Mutations in a minibinder directed at an Asgard zinc ribbon protein

The target was the ChsH2 rubredoxin-like zinc ribbon domain-containing protein from the Asgard group.

Target sequence: MSLYIDDKLKAVECNNCGHIRFPFREFCNKCQSTDVVPLPLGPKGKLMSYTVSHTRSMIGRLKPPYAYGVARFSTEKGVYVDVLGLVKTESSFDEIKINGEVEVVPDKSLTVFKMIGDVWK

Starting binder sequence: GLEELLEEILEAEVESRREARRLLRRIIRRIRRAVPGLKISVEIDGNDIYVTITDKNGYEYKASVHDYDGDDNIYAQALQALALMLKMYMQ

Structure prediction before any mutation:
């Protein structure tokens, strides 16, 4: 099951109760309906929180140092969906800014975001 | 306070599922004591983790994470998710 659809995050939206959740599943976890559809999120989102880990984590066998964060994606219904993932930068973790813009980067195993260049100061 | 709990999670180096599970339970208990009106839910369903923090007004800070490269200390991942959600709540 892929985390991505068309270079966006693959969430689920329930046609029965309207619940939205990431990642996609063949059913709604709120009302148990199977009348669900994929809901693409992104490709752009807002970084709400992050941390830089300098210690080993057993998650995905990521090697320190790495940045992991929460990205917020808006839906057309005015609901936000927050997704955790790896935060990539081009050269330095100093590029990471809370409230900065990120873009989804498809990956086989992980949710991945990259910081979009900082043109503001 | 919550800031000390957040730092404890982020600095933790847990190697086993048992250690991670124990720490997760202890952290949730300590958060509940520190902020009595704050509800914490961590649900694990297979490889999916759902973290919900509900404030005193009923507003829910929700996020989910799905997977990693198949070597699953799911409780360590849940701890990391909880830390980031707590950090977001505290902003």
């Amino acid at each position: 099951m892929s985390l991505y659809i068309d270079d966006k995050l693959k969430a689920v939206e329930c046609n029965n109760c309207g619940h939205i959740r990431f990642p996609f599943r063949e059913f709604c976890n709120k009302c148990q309906s199977t009348d669900v559809v994929p809901l693409p999120l992104g490709p752009k989102g807002k970084l709400m929180s992050y941390t830089v880990s300098h210690t080993r984590s057993m998650i995905g066998r990521l090697k320190p140092p790495y940045a992991y964060g929460v990205a917020r994606f808006s839906t057309e219904k005015g609901v936000y969906v927050d997704v955790l993932g790896l935060v990539k930068t081009e050269s330095s973790f100093d590029e990471i800014k809370i409230n900065g813009e990120v873009e989804v980067v498809p990956d086989k195993s992980l949710t991945v975001f990259k910081m979009i260049g900082d043109v503001w100061k | 306070g919550l800031e000390e709990l957040l730092e404890e999670i982020l600095e933790a180096e847990v190697e086993s599922r048992r250690e991670a599970r124990r720490l997760l339970r202890r952290i949730i208990r300590r958060i509940r004591r520190a902020v009595p009106g704050l509800k914490i839910s961590v649900e694990i369903d297979g490889n999916d983790i759902y973290v919900t923090i509900t404030d005193k007004n009923g507003y829910e800070y929700k996020a989910s994470v799905h997977d990693y490269d198949g070597d699953d200390n799911i409780y360590a991942q849940a701890l990391q998710a909880l830390a980031l959600m707590l950090k977001m709540y505290m902003q």

All structures were computed, and every effect on binding is a prediction drawn from them rather than a measurement.

1. The first mutant combined S16Y, L84R and M85L. In binder helix 3, L84 had packed against target Y50, T51, Y68 and G69 and made a backbone hydrogen bond to S49. Binder M85 had grazed target V70, and loop residue S16 had no steady contact. Predicted binding showed a large loss relative to the start. No reliable pose emerged, plausibly because arginine put a charge into a closely packed site, although L84R was not tested alone.

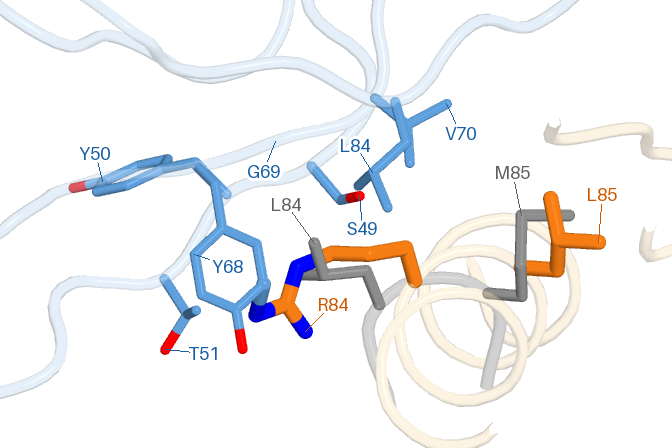
L84R and M85L near target S49, Y50, T51, Y68 and V70, with old side chains gray, new ones orange and target residues blue. Here and below, any dashes link polar atoms that lie close in one sampled model; the text follows the consensus of the predictions, so the two can differ.

2. S64K replaced a strand 3 serine that had hydrogen-bonded to the backbone of target F22 and paired, backbone to backbone, with target L84. The binder was predicted to hold the target far less firmly. It found no convincing pose, suggesting that lysine was too long for a place where the backbones met.

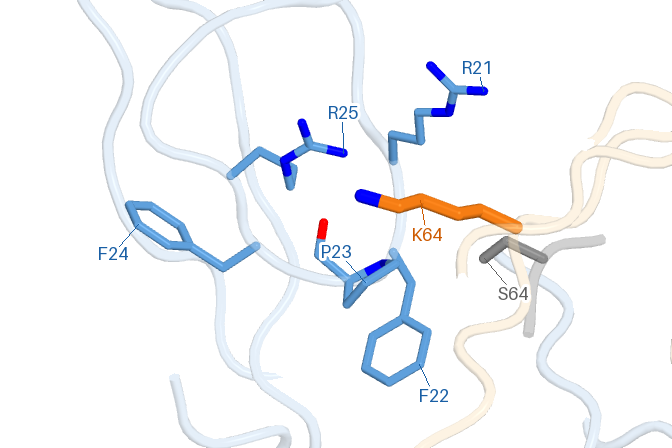
S64K, overlaid on the earlier pose, near target R21, F22 and P23.

3. D48T and Y50F in strand 2 came with the loop mutation Y68F. Binder D48 had touched target P23 and formed a salt bridge with R25; binder Y50 had rested on target R21; binder Y68 had paired backbones with target S109. Predicted binding stayed about level, and the mutations were not kept. The salt bridge and backbone bond disappeared, but packing on target P23, R21 and S109 apparently sufficed.

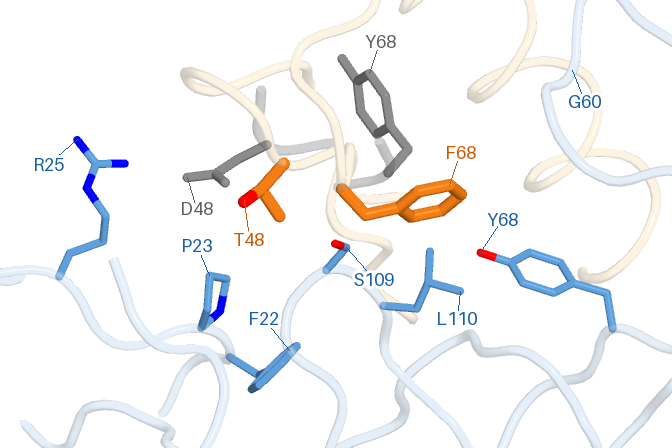
Y68F and D48T with target P23, R25 and S109.

4. Q80E, K87H and M88D altered helix 3, where the old residues had respectively packed on target Y68, hydrogen-bonded to the backbone of target Y50 and packed on target M48. The starting design was expected to remain much the better binder. The mutant could not be placed reliably, perhaps because carboxylates were costly to bury against aromatic and nonpolar side chains.

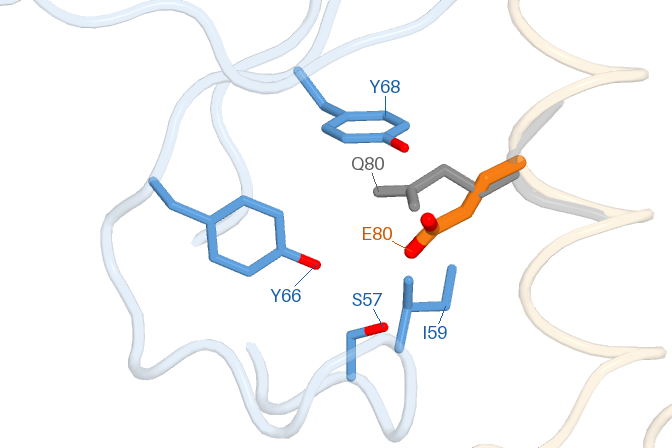
Q80E, overlaid on the earlier pose, near target I59, Y66 and Y68.

5. E13L changed a loop glutamate that had leaned on target T55. The computed result was parity in binding, so the starting design stayed. Leucine only brushed target R56, implying that the T55 contact had contributed little.

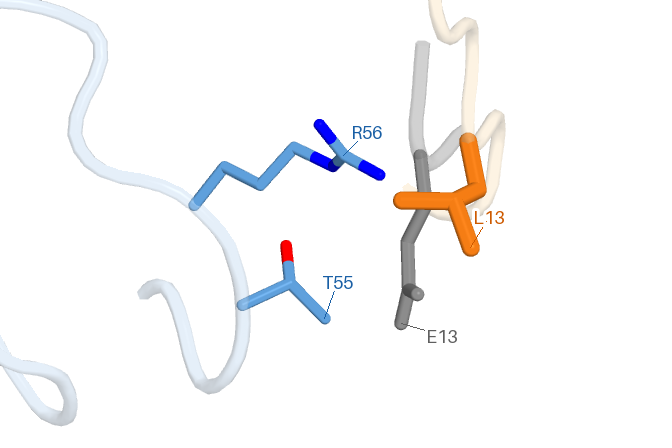
E13L beside target T55 and R56.

6. E43N, A76Y and Q91L were made together. Binder E43, in strand 1, had formed a salt bridge with target R21, and the terminal Q91 had hydrogen-bonded to the backbone of target M48; A76, in helix 3, had no lasting partner. The modelled grip was far weaker. No dependable pose remained to distinguish lost polar bonds from crowding by the tyrosine.

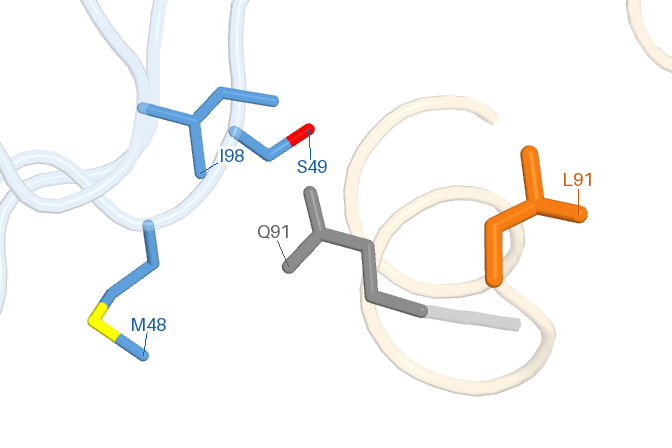
Q91L, overlaid on the earlier pose, near target M48, S49 and I98.

7. E15W, S64L and D71M changed the serine bonded to target F22 and L84 along with two loop residues, of which only D71 had reached the target, lightly, at R61. Predicted binding moved downward. The pose was uncertain, but the result agreed with S64K in suggesting little room at binder position 64.

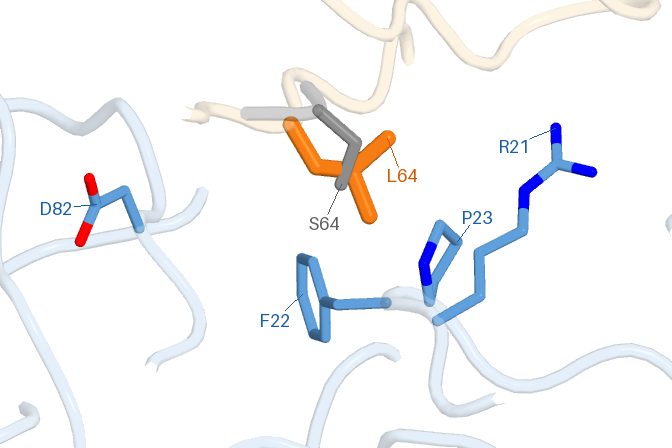
S64L among target R21, F22, P23 and D82.

8. E13Y, Y68H and M85H replaced residues that had respectively touched target T55, paired with the backbone of S109 and grazed V70. The starting design was predicted to bind better than this mutant. Without a trustworthy pose, the loss could not be traced to any contact.

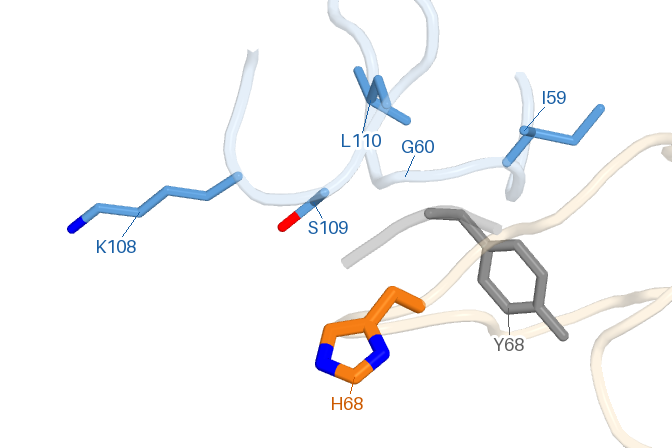
Y68H, overlaid on the earlier pose, near target K108, S109 and L110.

9. Y50E removed the strand 2 ring that had lain against target R21. Computed binding was on a par with the start, and the mutation was dropped. Glutamate only skimmed target R21 and N29, while binder E13, E43 and D69 lost their contacts with target T55, R21 and S109. Those contacts therefore seemed dispensable in this background.

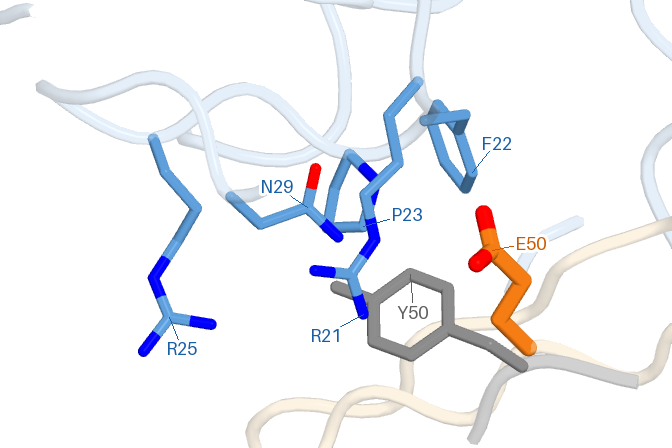
Y50E with target R21, R25 and N29.

10. L10E in helix 1, K62S in strand 3 and Q77R in helix 3 came next. Binder L10 had packed on target T51, K62 had brushed target H19 and D82, and Q77 had just reached target I59. The binder was predicted to hold the target more firmly and became the best design so far. Its R77 packed on target I59 and hydrogen-bonded to target Y68, whereas E10 and S62 made only glancing contacts. Arginine's long stem and polar tip offered a likely explanation, though its effect was not isolated.

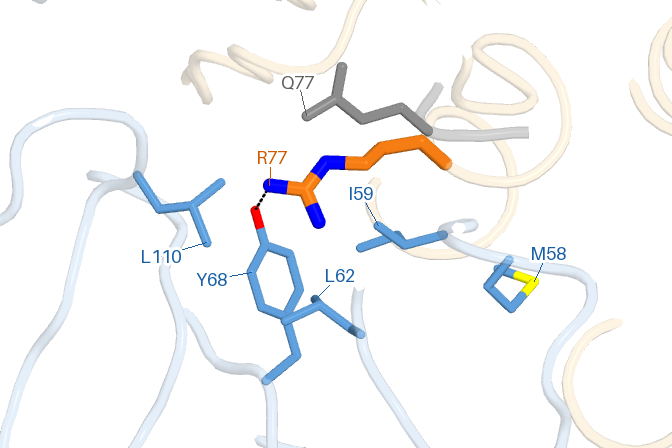
Q77R with target M58, I59 and Y68.

11. V14P, R77L and M88R were introduced into this new design. Loop residue V14 had made a backbone hydrogen bond to target S57, R77 had engaged target I59 and Y68, and M88 had covered target M48 and V70. Predicted binding fell. Binder R88 gained a salt bridge with target D82 but sat near the like charge of target R72; P14 lost steady contact, and binder positions 77, 80 and 84 all let go of target Y68. Any of these could have outweighed the new bridge.

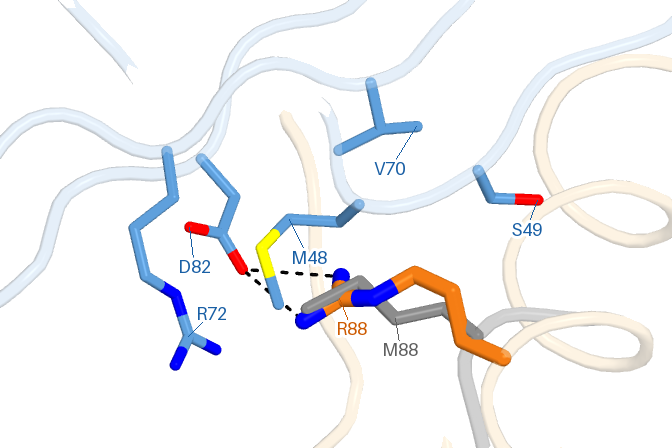
M88R among target M48, S49, V70, R72 and D82.

12. A63L enlarged a strand 3 alanine that had sat against target D82. The mutant was expected roughly to match the best design so far in binding, and was not retained. Leucine packed on target L84 and the pose shifted, with binder E43 and Y50 moving from target R21 to R25. The rearrangement seemed to absorb the extra bulk without benefit.

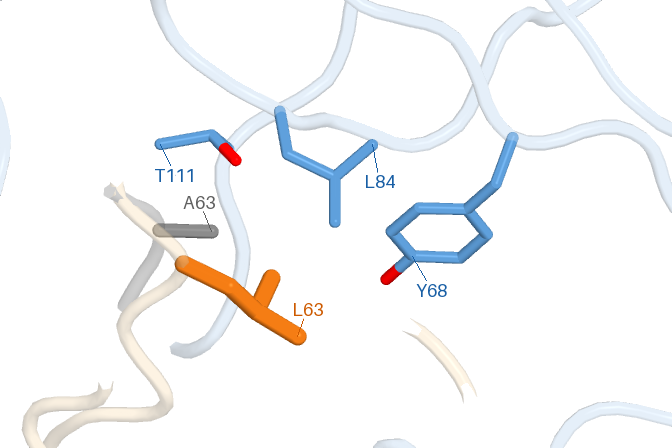
A63L near target Y68, L84 and T111, with the old binder overlaid on the new pose.

13. A63E put an acid at the same position, where alanine had touched target D82. The prediction was a large loss of binding relative to the best design so far. No reliable pose was found; since leucine had been tolerated, repulsion from D82 or burial of a charge was a likelier cause than size.

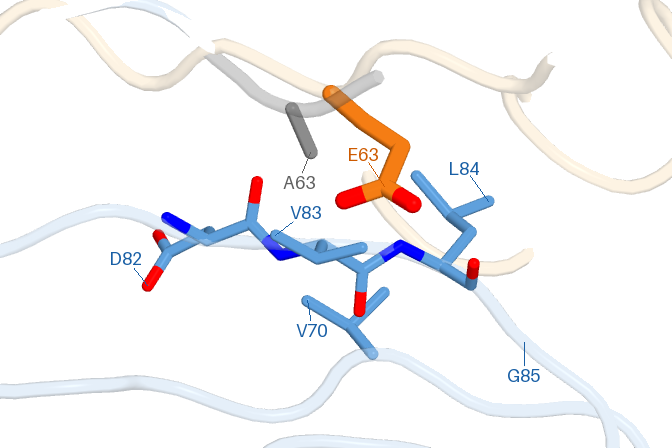
A63E, overlaid on the earlier pose, near target V70, D82 and L84.

14. Y68D replaced the loop tyrosine that had packed on target S109 and paired with its backbone. The modelled binder held on less firmly. Aspartate merely grazed target K108, and binder V65 came away from target L84. The short side chain may have favored a loop shape unsuited to these contacts.

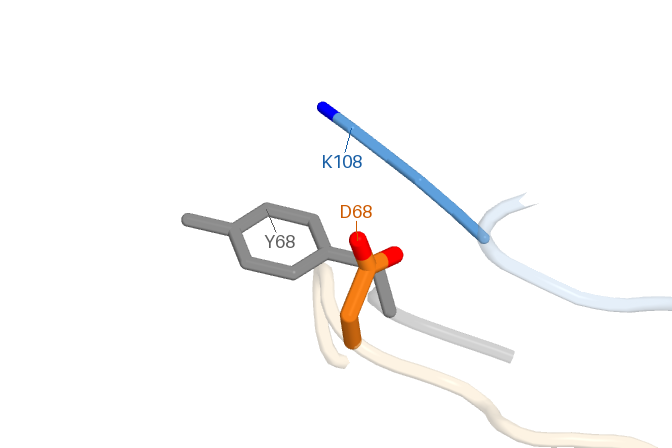
Y68D near target K108, with the old binder overlaid on the new pose.

15. L6A trimmed a helix 1 residue that had no steady contact with the target. Predicted binding rose, and the mutation was carried forward. Alanine made no steady contact either, so the interface did not explain the gain.

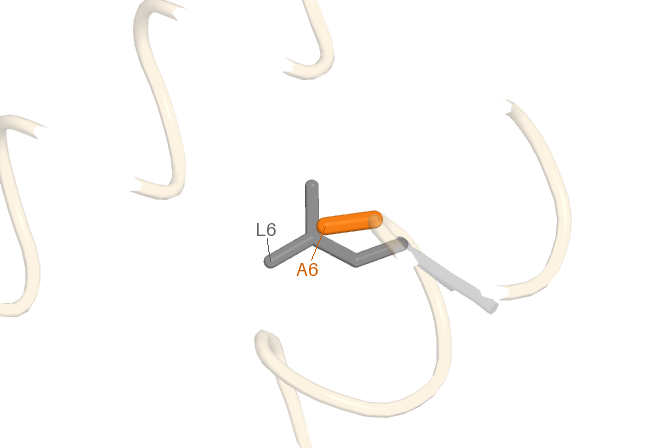
L6A, with no target residue near enough to be drawn.

16. V14F, Y68E and M85L followed. Binder V14 and M85 had lightly touched target M58 and V70 respectively, and binder Y68 had paired backbones with target S109. The mutant was predicted to outperform the best design so far by a wide margin, and replaced it. E68 kept the backbone bond and packed on S109, F14 still only grazed M58, and L85 had no steady partner. Binder S64, K87 and M88 added contacts with target F22, T51 and S49, while binder A63 and L84 lost packing on target D82 and T51. No single mutation could be credited, but the result suggested that charge alone had not caused the Y68D loss.

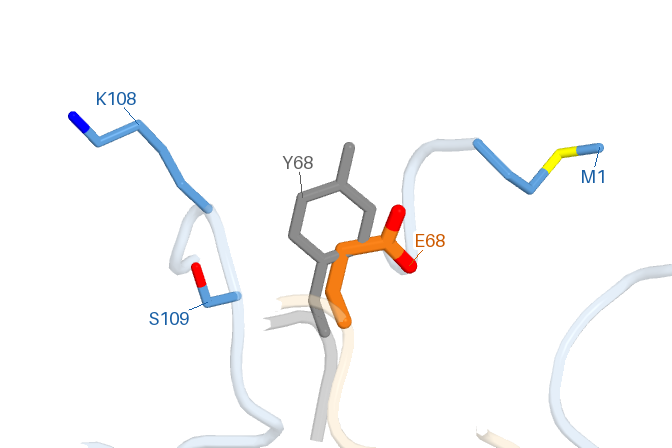
Y68E with target M1, K108 and S109.

17. D67S changed a loop aspartate that had only just reached target S109. Computed binding showed a gain over the best design so far, and the mutation was kept. Serine made no lasting contact, leaving the cause unclear; it may have eased repulsion in a binder loop that also carried E68, D69, D71 and D72.

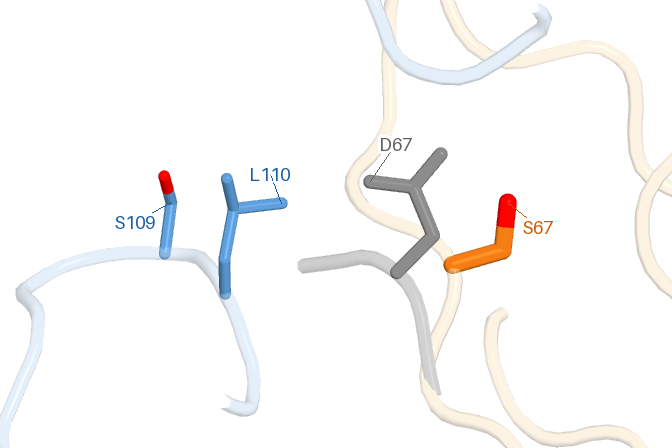
D67S near target S109 and L110.

18. G70P in that loop was combined with Q80M and A83V in helix 3. Only Q80 had been in steady contact, hydrogen-bonding to target Y66 and packing on target Y68. The binder was predicted to grip less firmly. Methionine packed on target T51 and Y68 without the hydrogen bond, and binder D45 lost its salt bridge with target R25. Contacts gained elsewhere apparently failed to compensate, and proline may also have strained the loop.

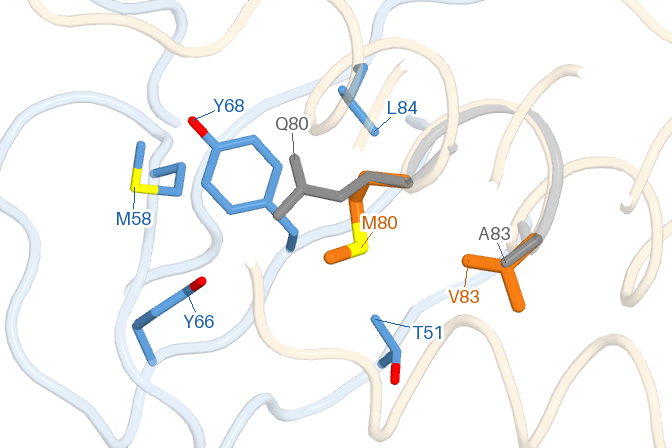
Q80M and A83V with target T51, Y66 and Y68.

19. A76G, Q80M and A81I all lay in helix 3. Binder A76 had packed on target M58, Q80 had engaged target Y66 and Y68, and A81 had brushed target L84. The predicted direction of binding was downward. Isoleucine packed on target L84, but glycine scarcely reached M58, and methionine traded both tyrosines for target T51. A second loss with Q80M suggested that glutamine's amide mattered, although glycine could also have loosened the helix.

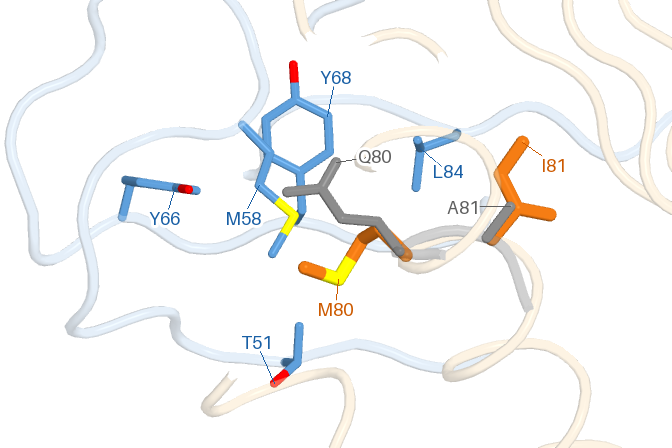
Q80M and A81I with target T51, M58, Y66, Y68 and L84.

The best design overall was mutant 17, which carried L6A, L10E, V14F, K62S, D67S, Y68E, Q77R and M85L and was predicted to bind far better than the start.

Final binder sequence: GLEELAEEIEEAEFESRREARRLLRRIIRRIRRAVPGLKISVEIDGNDIYVTITDKNGYEYSASVHSEDGDDNIYARALQALALLLKMYMQ

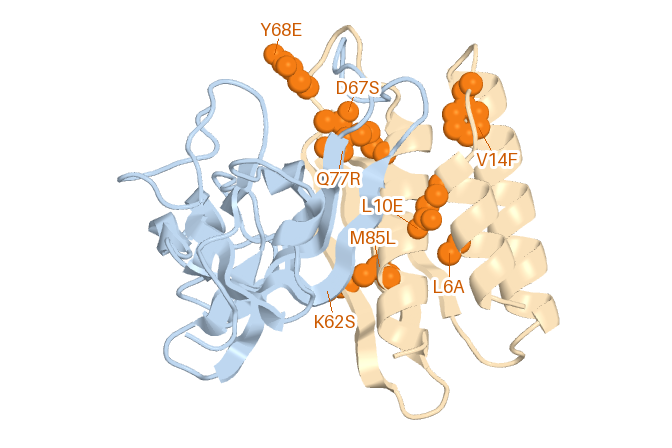
The final complex, with the target pale blue, the binder pale orange and side chains that differ from the start as orange spheres.

For this target, the predictions favored a helix 3 with nonpolar L84 and M88 against the target surface spanning M48 to T51 and Y68 to V70. Around them they favored side chains able to hydrogen-bond: glutamine at binder position 80 for target Y66, and binder K87 and Q91 for the target backbone. Arginine at position 77 appeared to suit the region of target I59 and Y68. Most of this evidence came from combined mutations.

In the binder's strand 3, the predictions favored a small serine at position 64, bonded to the target backbone, and an uncharged residue at 63. In the following loop they favored serine over aspartate at 67 and a residue at 68 that stayed against target S109, as tyrosine, phenylalanine and glutamate did. Binder positions 13 and 50 were tolerant, and alanine at 6 was preferred despite making no steady contact. The changes to avoid, by these predictions, were bulk at 64, glutamate at 63, aspartate at 68 and, less certainly, methionine at 80 or new charges at 80, 84 and 88.